# Fitting an antibody to a Thermococcaceae cyclase

The starting design is an antibody Fv whose heavy chain (HC) and light chain (LC) straddle two patches of a Thermococcaceae cyclase. All structures and binding effects here are model predictions, and experiments might show otherwise.

Target, possibly a single domain: MKLVDLSMSLSKETPTYPGDPKVEIKPWASIGKDGYYMNALSFGEHSGTHVDAPAHFIKSGATIEEVPLERFMGNALVIDVSNLPPKAEITRGVLLDKLGGREVKDKIVLIYTGYSKKAKSEEWRGLSRDGAELLVELSIKAVGIDAPSIDHDFEAHKALLANKVLIFENLINLEKLIGKEFTFIAFPLKIKNGSGSPVRAVAILED

Starting design: VH: QVQLQESGPGLVEPSGTLSLTCAVSGGPIIDGYLWTWVRQTPGTGLEWIGEIANNESTNYNPSLKSRVTISVDKSKNQFSLKLSSVIAADTAAYYCARGHARQLYIDYWGQGTLVTVSS VL: DIQMTQSPSSLSASVGDRVSITCRASQNIYENLNWYQQKPGKAPKLLINAASDLQSGVPSRVSGSGSGTDFTLTISSLQSEDFATYYCQQSRNRLYTFGQGTKVEIK

Folding the sequences together gives this model.
Amino acid sequence: MKLVDLSMSLSKETPTYPGDPKVEIKPWASIGKDGYYMNALSFGEHSGTHVDAPAHFIKSGATIEEVPLERFMGNALVIDVSNLPPKAEITRGVLLDKLGGREVKDKIVLIYTGYSKKAKSEEWRGLSRDGAELLVELSIKAVGIDAPSIDHDFEAHKALLANKVLIFENLINLEKLIGKEFTFIAFPLKIKNGSGSPVRAVAILED
Amino acid sequence: QVQLQESGPGLVEPSGTLSLTCAVSGGPIIDGYLWTWVRQTPGTGLEWIGEIANNESTNYNPSLKSRVTISVDKSKNQFSLKLSSVIAADTAAYYCARGHARQLYIDYWGQGTLVTVSS
Amino acid sequence: DIQMTQSPSSLSASVGDRVSITCRASQNIYENLNWYQQKPGKAPKLLINAASDLQSGVPSRVSGSGSGTDFTLTISSLQSEDFATYYCQQSRNRLYTFGQGTKVEIK
């Protein structure tokens, strides 16, 4: 059994989506002064590597603590779209081609765009609405991406979350998983009435 | 209640720089909104110029991007517009406003200020 | 670049009339359309976001409908305070464009 960490560090340097709360980590206590070490944390529910609950975009959608635990884990695979032309959307046709007839019902589909390997980029490939609708049609359990957002215009967000397909964003190290089947696990904090949560996302590889 | 008020010179010479400031009251500028500039002329109507977020990221109208700078002064609870190399077509009423970061509507507007580009 | 075309450019109506203003996008914008009212010498006022979501304090006689490329603002029974210019605005991909406006005048 091997674990691959799919999570970025959560720090004051963690980039935030425009309009979202910044990540703050403030010293609270130190061993030398107080006899224990502790920080006080402040961050938006969609900071760093995180999961979106339906409530993020869907009126009356499930909040993060209402989502059944089994939705945050399962058999997973990576699809590699890093070779697409710049600014190309991840469309229904692209997904059909990259899936190659593989069975994905009840699986977690992780999209590798290559964004996580780039320094200080503002550009990433987003999932189109018709691509999101295909994933819903295929009855996937959840989708993830190695970029700050699954899309640019929120239409994929709405399509996925309206159908209770969870979205994991800001994943890293997905290139290490191309061509492999593995178990994905990423539980949220149990935030009452939350729209999402940072997660510690991991892949479990069996020998 | 959030209120916005534009200030700055009403007259700018051609080739000069249009410079406006928006004072925000009734709420902190560091909240989760997009702080926005829009202009209006009788001939061209309403034209979005650009916006700045709490993380200081900017998004500009592509037709103006090469001449526009929007910035924020968090200590004064203000944001500003600079439009360089102005021409007569830049004569307009300029509004500062507050935009929603997800639904991208503009709910609170300043009263507007007329800026004239003339020699 | 997404162009917004409003129709008509102006209309004359009486108090109590039903009026409709259309807005057409050059590309699919889904439900990403907002409506504003502007009176002379005043800033625009948001009436409707997301094609049909009425803002707080806006009377129920005002409604919006449509998706994709074709949108309509309707005032079911025109009142004296409704004489103004109306603008649609799209925001798909965080690029904002306004329609040219529709002036609603008293007959």

Numbering is sequential along each chain. Binder residues carry HC or LC, and unprefixed residues belong to the target.

HC CDR-H2 lies along the target's T16–D20 loop, while HC R102 in CDR-H3 pairs with D20 beside several aromatic rings. The LC meets the acidic D153 and E155. Each variant is built on, and compared with, the best so far, called the working design.

## 1. HC N55L and LC Y30F

HC N55 hydrogen-bonds to the T16 backbone, and LC Y30, in CDR-L1, packs against R129 and E155. What happens when both become nonpolar?

Predicted affinity decreases sharply, and no reliable binding mode emerges. Leucine cannot make the asparagine's hydrogen bond, a plausible cause, though the two mutations are not separated.

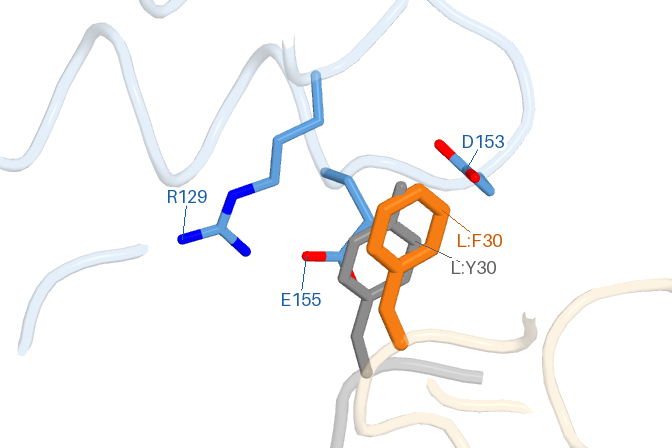
LC Y30F near R129, D153 and E155, with the old side chain gray, the new one orange and target residues blue. Each close-up shows one of several predicted models, with close polar atoms joined by dashes; a bond that most other predictions lack is treated as absent in the text.

## 2. HC A101D

HC A101, in CDR-H3, grazes P18 and G19. How does an aspartate fare here?

The variant is predicted to bind far more weakly, with its placement uncertain. A carboxylate is probably costly to bury against this loop, which already carries the negative D20.

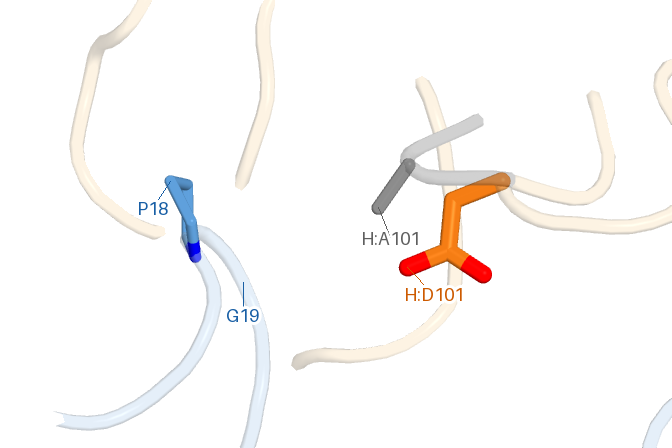
HC A101D beside P18 and G19.

## 3. LC Y30T and LC E31T

LC Y30 rests on R129 and E155, while LC E31 sits near the like-charged E155. What do two threonines do?

A much weaker binder is expected. LC T30 reaches only E155, LC T31 makes no lasting contact, and LC N32 loses its hydrogen bond to E155. These losses may outweigh any relief of repulsion.

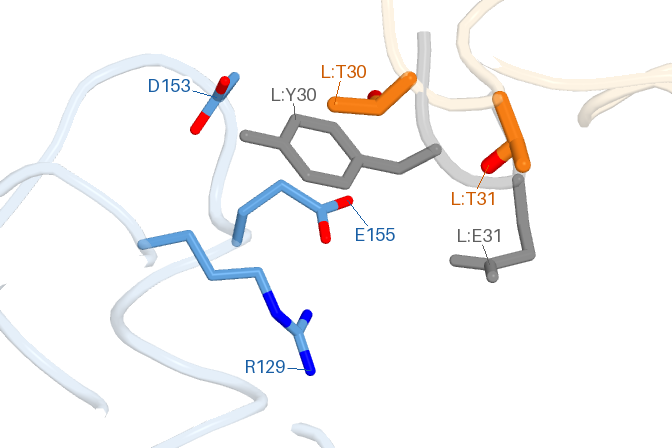
LC Y30T and LC E31T near R129, D153 and E155.

## 4. HC G99A and HC H100F

Neither CDR-H3 residue touches the target consistently. Does enlarging them matter?

The pair is computed to be strongly unfavorable, leaving no dependable pose. Direct contacts do not explain this, but the added bulk might reshape the loop that presents HC R102.

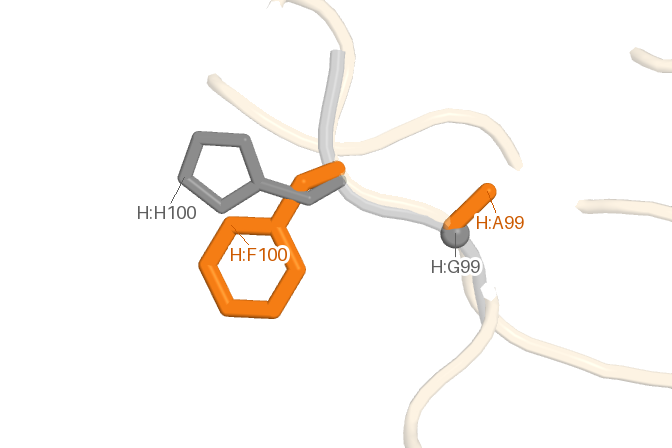
HC G99A and HC H100F, with no target residue close enough to show.

## 5. HC R102V and LC Y30Q

HC R102 packs against Y17, F57 and F154 and forms a salt bridge with D20. LC Y30 covers R129 and E155. How do valine and glutamine compare?

Predicted affinity drops steeply, and the model cannot place the antibody with confidence. Valine lacks arginine's reach and charge, and glutamine lacks a ring, so either could be responsible.

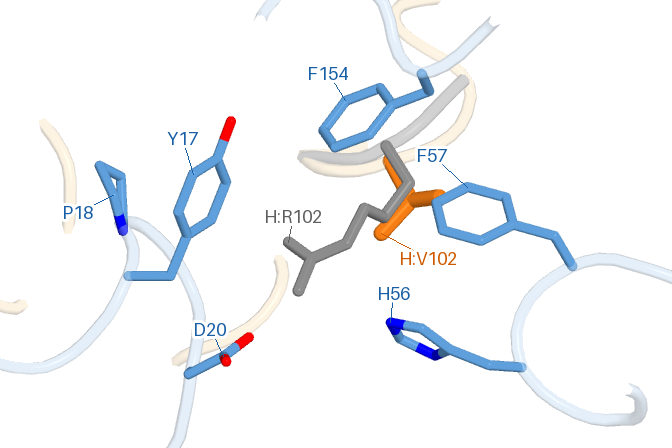
HC R102V, overlaid on the earlier pose, near Y17, D20, F57 and F154.

## 6. HC R102L and LC Y30E

The same two residues, with the same contacts, now become leucine and glutamate. What follows?

This variant is also predicted to bind far more weakly, without a trustworthy pose. Leucine could suit the aromatic rings but cannot pair with D20, and glutamate may repel E155.

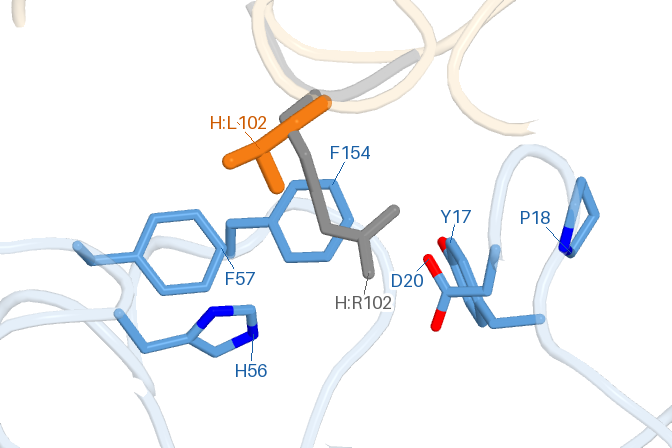
HC R102L, overlaid on the earlier pose, near Y17, D20, F57 and F154.

## 7. HC A101S and LC N32K

HC A101 brushes P18 and G19, and LC N32 hydrogen-bonds to E155. What do serine and lysine bring?

Predicted affinity increases, and this becomes the working design. HC S101 lightly touches Y17 through G19. LC K32 packs against D153 and E155, bonds to the D153 backbone and forms a salt bridge with E155, although K158 is nearby. Its longer reach may help, but the serine could contribute too.

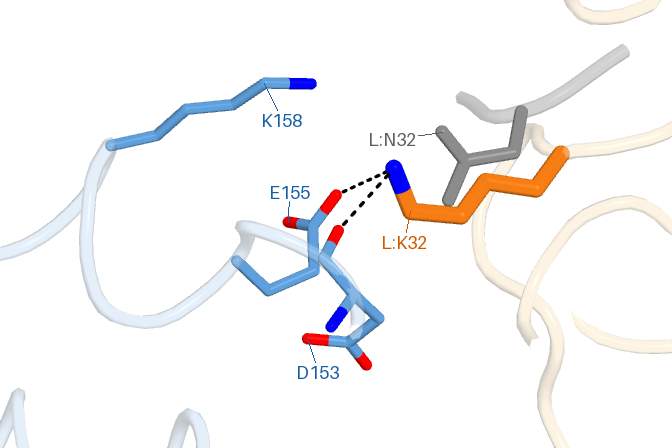
LC N32K among D153, E155 and K158.

## 8. HC A53I and HC N54L

In CDR-H2, HC A53 packs against P18. HC N54 rests on G19 and hydrogen-bonds to the G19 and D20 backbone. What is the effect of larger hydrophobic residues?

The change is computed to be highly unfavorable, and no convincing pose remains. Isoleucine may crowd P18, while leucine cannot satisfy the backbone's polar groups.

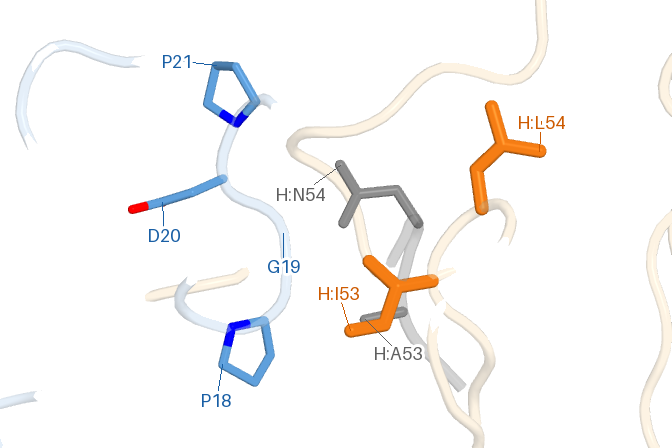
HC A53I and HC N54L beside P18, G19, D20 and P21.

## 9. HC P28S

HC P28, in CDR-H1, has no persistent target contact. What does serine do there?

The variant is predicted to bind more tightly and becomes the working design. Serine makes no lasting contact either, so the interface offers no explanation. Removing proline's constraint might let CDR-H1 settle differently.

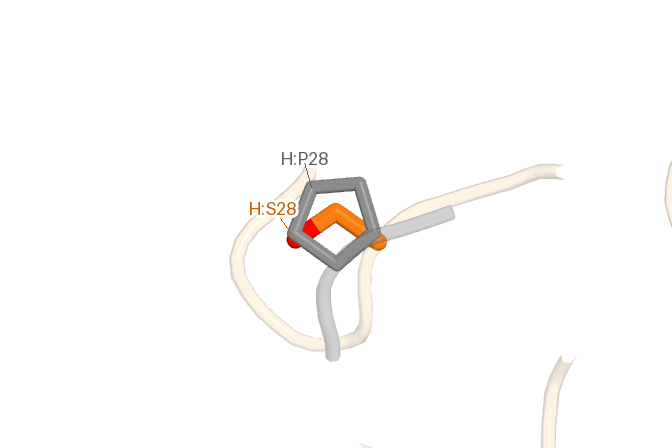
HC P28S, with no target residue within drawing range.

## 10. HC G32P and LC Y30F

HC G32, in CDR-H1, skims G19, and LC Y30 lies against R129 and E155. How do proline and phenylalanine perform?

A weaker binder is expected. HC P32 now packs against G19, and LC F30 keeps both of tyrosine's partners, so lost packing is not the evident cause. Proline may strain the loop, or the hydroxyl may matter.

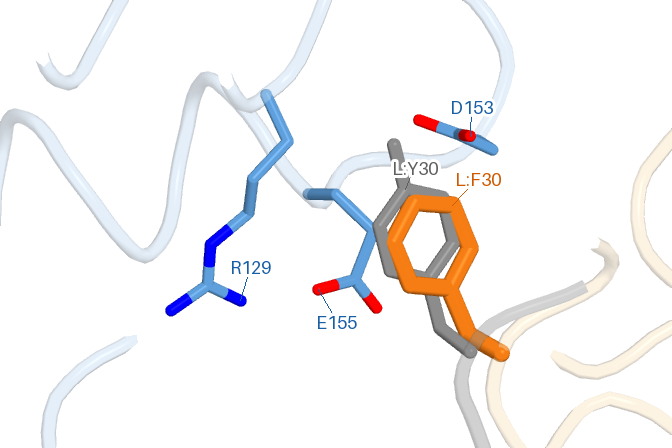
LC Y30F beside R129, D153 and E155.

## 11. HC R102K and LC R92K

HC R102 contacts Y17, F154 and D20. LC R92, in CDR-L3, forms salt bridges with E89 and D153. What changes with two lysines?

Predicted affinity is about the same, and the working design stays. HC K102 keeps D20 and F154 but loses Y17, while LC K92 keeps D153 but loses E89. Alongside the valine and leucine variants, this suggests that a long, positive side chain is what counts at HC 102.

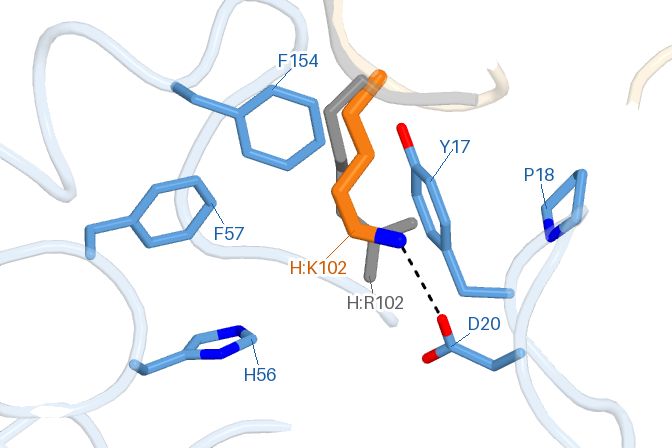
HC R102K near Y17, D20 and F154.

## 12. HC L34R and HC S57L

HC L34, in CDR-H1, lightly touches P18, and HC S57, in CDR-H2, grazes P18 and E122. What comes of longer side chains?

Predicted affinity decreases. HC R34 packs against P18 and pairs with E122, and HC L57 lies along K120 through E122. However, HC N54 loses its G19 packing and D20 hydrogen bond, and HC N55 loses a bond to T16. The new contacts may draw CDR-H2 away from that loop.

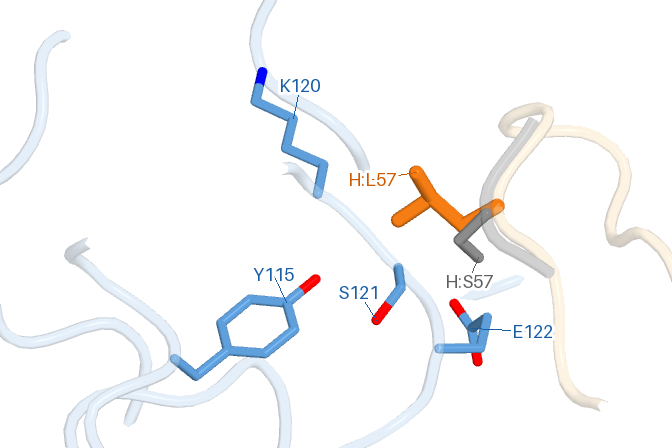
HC S57L near K120, S121 and E122, with the old binder overlaid on the new pose.

## 13. LC N93G

LC N93, in CDR-L3, makes no steady contact with the target. What happens without its side chain?

The mutation is computed to be very unfavorable. The glycine backbone hydrogen-bonds to D153, but LC R92 loses its salt bridge there, and HC N55 loses a bond to T16. Added flexibility may unsettle CDR-L3.

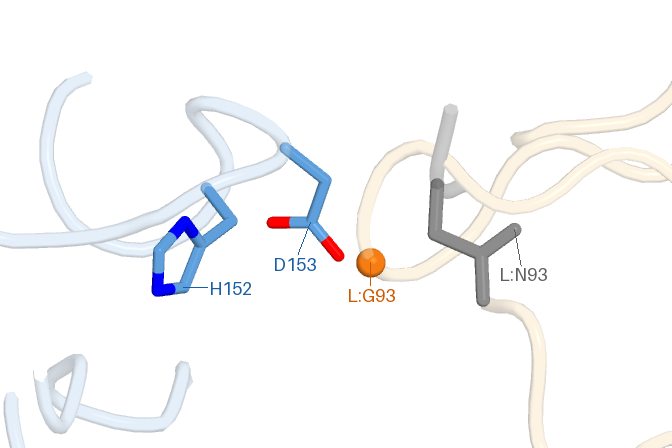
LC N93G beside H152 and D153.

## 14. HC N54L and HC S57M

HC N54 bonds to the G19 and D20 backbone, while HC S57 brushes P18 and E122. How do leucine and methionine fit?

The variant is predicted to bind more weakly. The antibody shifts, with HC M57 against W124 and HC L54 only grazing K22. LC E31 gains a salt bridge with R129, but LC R92 loses its own with D153, and LC Y30 leaves E155. The new contacts apparently fail to repay those lost.

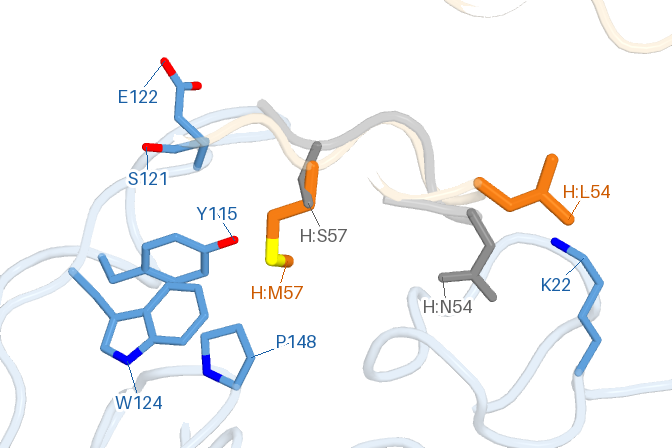
HC N54L and HC S57M near K22, E122 and W124, with the old binder overlaid on the new pose.

## 15. HC N54D and LC Y30H

HC N54 bonds to the G19 and D20 backbone, and LC Y30 packs against R129 and E155. What do these similarly shaped replacements do?

The result is expected to be a weaker binder. LC H30 retains both partners, but HC D54 only skims G19 and K22. Aspartate lacks asparagine's side-chain donor and may be repelled by D20, though histidine could share the blame.

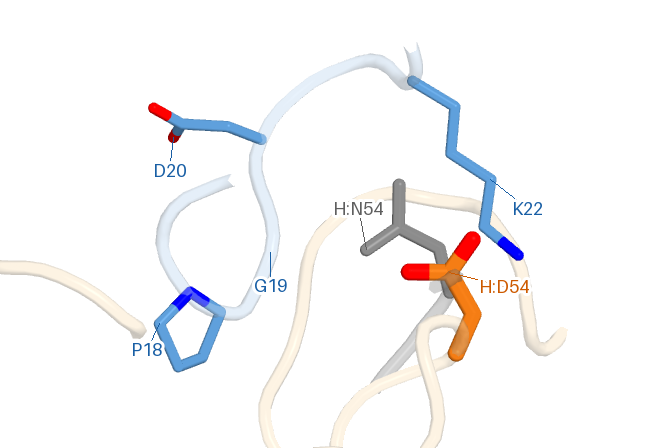
HC N54D near P18, G19, D20 and K22.

## 16. HC A53G and LC K32L

HC A53 packs against P18, and LC K32 engages D153 and E155 through packing and polar bonds. What happens with glycine and leucine?

The variant is predicted to bind more tightly and becomes the working design. LC L32 keeps the packing without the charge. The pose shifts, and HC G53 only grazes P18, while HC N55, HC S101 and HC R102 gain contacts there. HC N54 loses its hold on G19 and D20, and HC N55 loses one bond to T16. Glycine may make room for P18, and leucine avoids repelling K158, but neither effect is isolated.

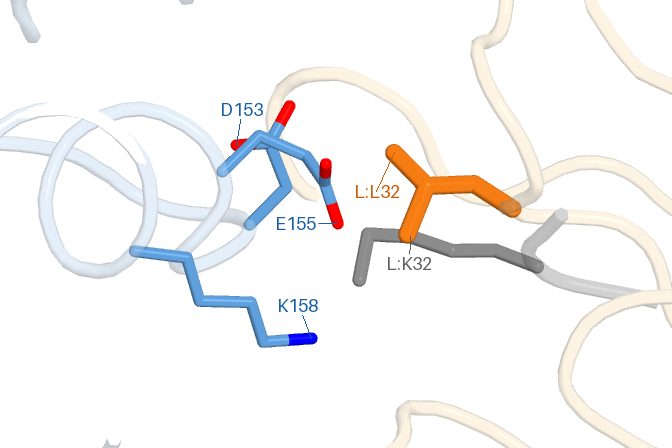
LC K32L among D153, E155 and K158.

## What the target asks of a binder

The best design carries HC P28S, HC A53G, HC A101S and LC N32L. It is predicted to bind far more tightly than the start, with a confidently modelled interface.

Final design: VH: QVQLQESGPGLVEPSGTLSLTCAVSGGSIIDGYLWTWVRQTPGTGLEWIGEIGNNESTNYNPSLKSRVTISVDKSKNQFSLKLSSVIAADTAAYYCARGHSRQLYIDYWGQGTLVTVSS VL: DIQMTQSPSSLSASVGDRVSITCRASQNIYELLNWYQQKPGKAPKLLINAASDLQSGVPSRVSGSGSGTDFTLTISSLQSEDFATYYCQQSRNRLYTFGQGTKVEIK

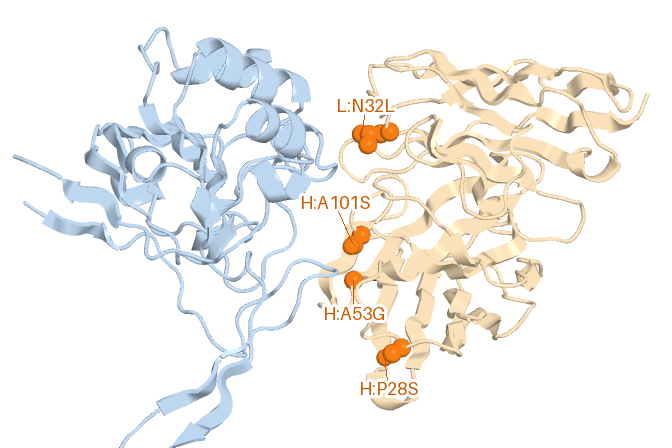
The final complex, with the target pale blue, the binder pale orange and side chains that differ from the start as orange spheres.

On the T16–D20 loop, the predictions favor a close fit around P18, supplied by HC L34, HC N55 and HC S101, with asparagine at HC 55 also bonding to the T16 backbone. They favor small residues at HC 53 and HC 101, and arginine or lysine at HC 102 to reach D20 and F154.

On the other patch, they favor tyrosine at LC 30 against R129 and E155, and a side chain at LC 32 that packs against D153 and E155, with charge optional. In the final pose, LC E31 pairs with R129, and LC R92 with E89 and D130. Away from the interface, serine is preferred to proline at HC 28.

The predictions disfavor aspartate at HC 101 and glycine at LC 93. Less certainly, since these mutations come in pairs, they discourage bulky hydrophobic residues in CDR-H2, aspartate at HC 54, added bulk at HC 99 and HC 100, and losing the charge at HC 102.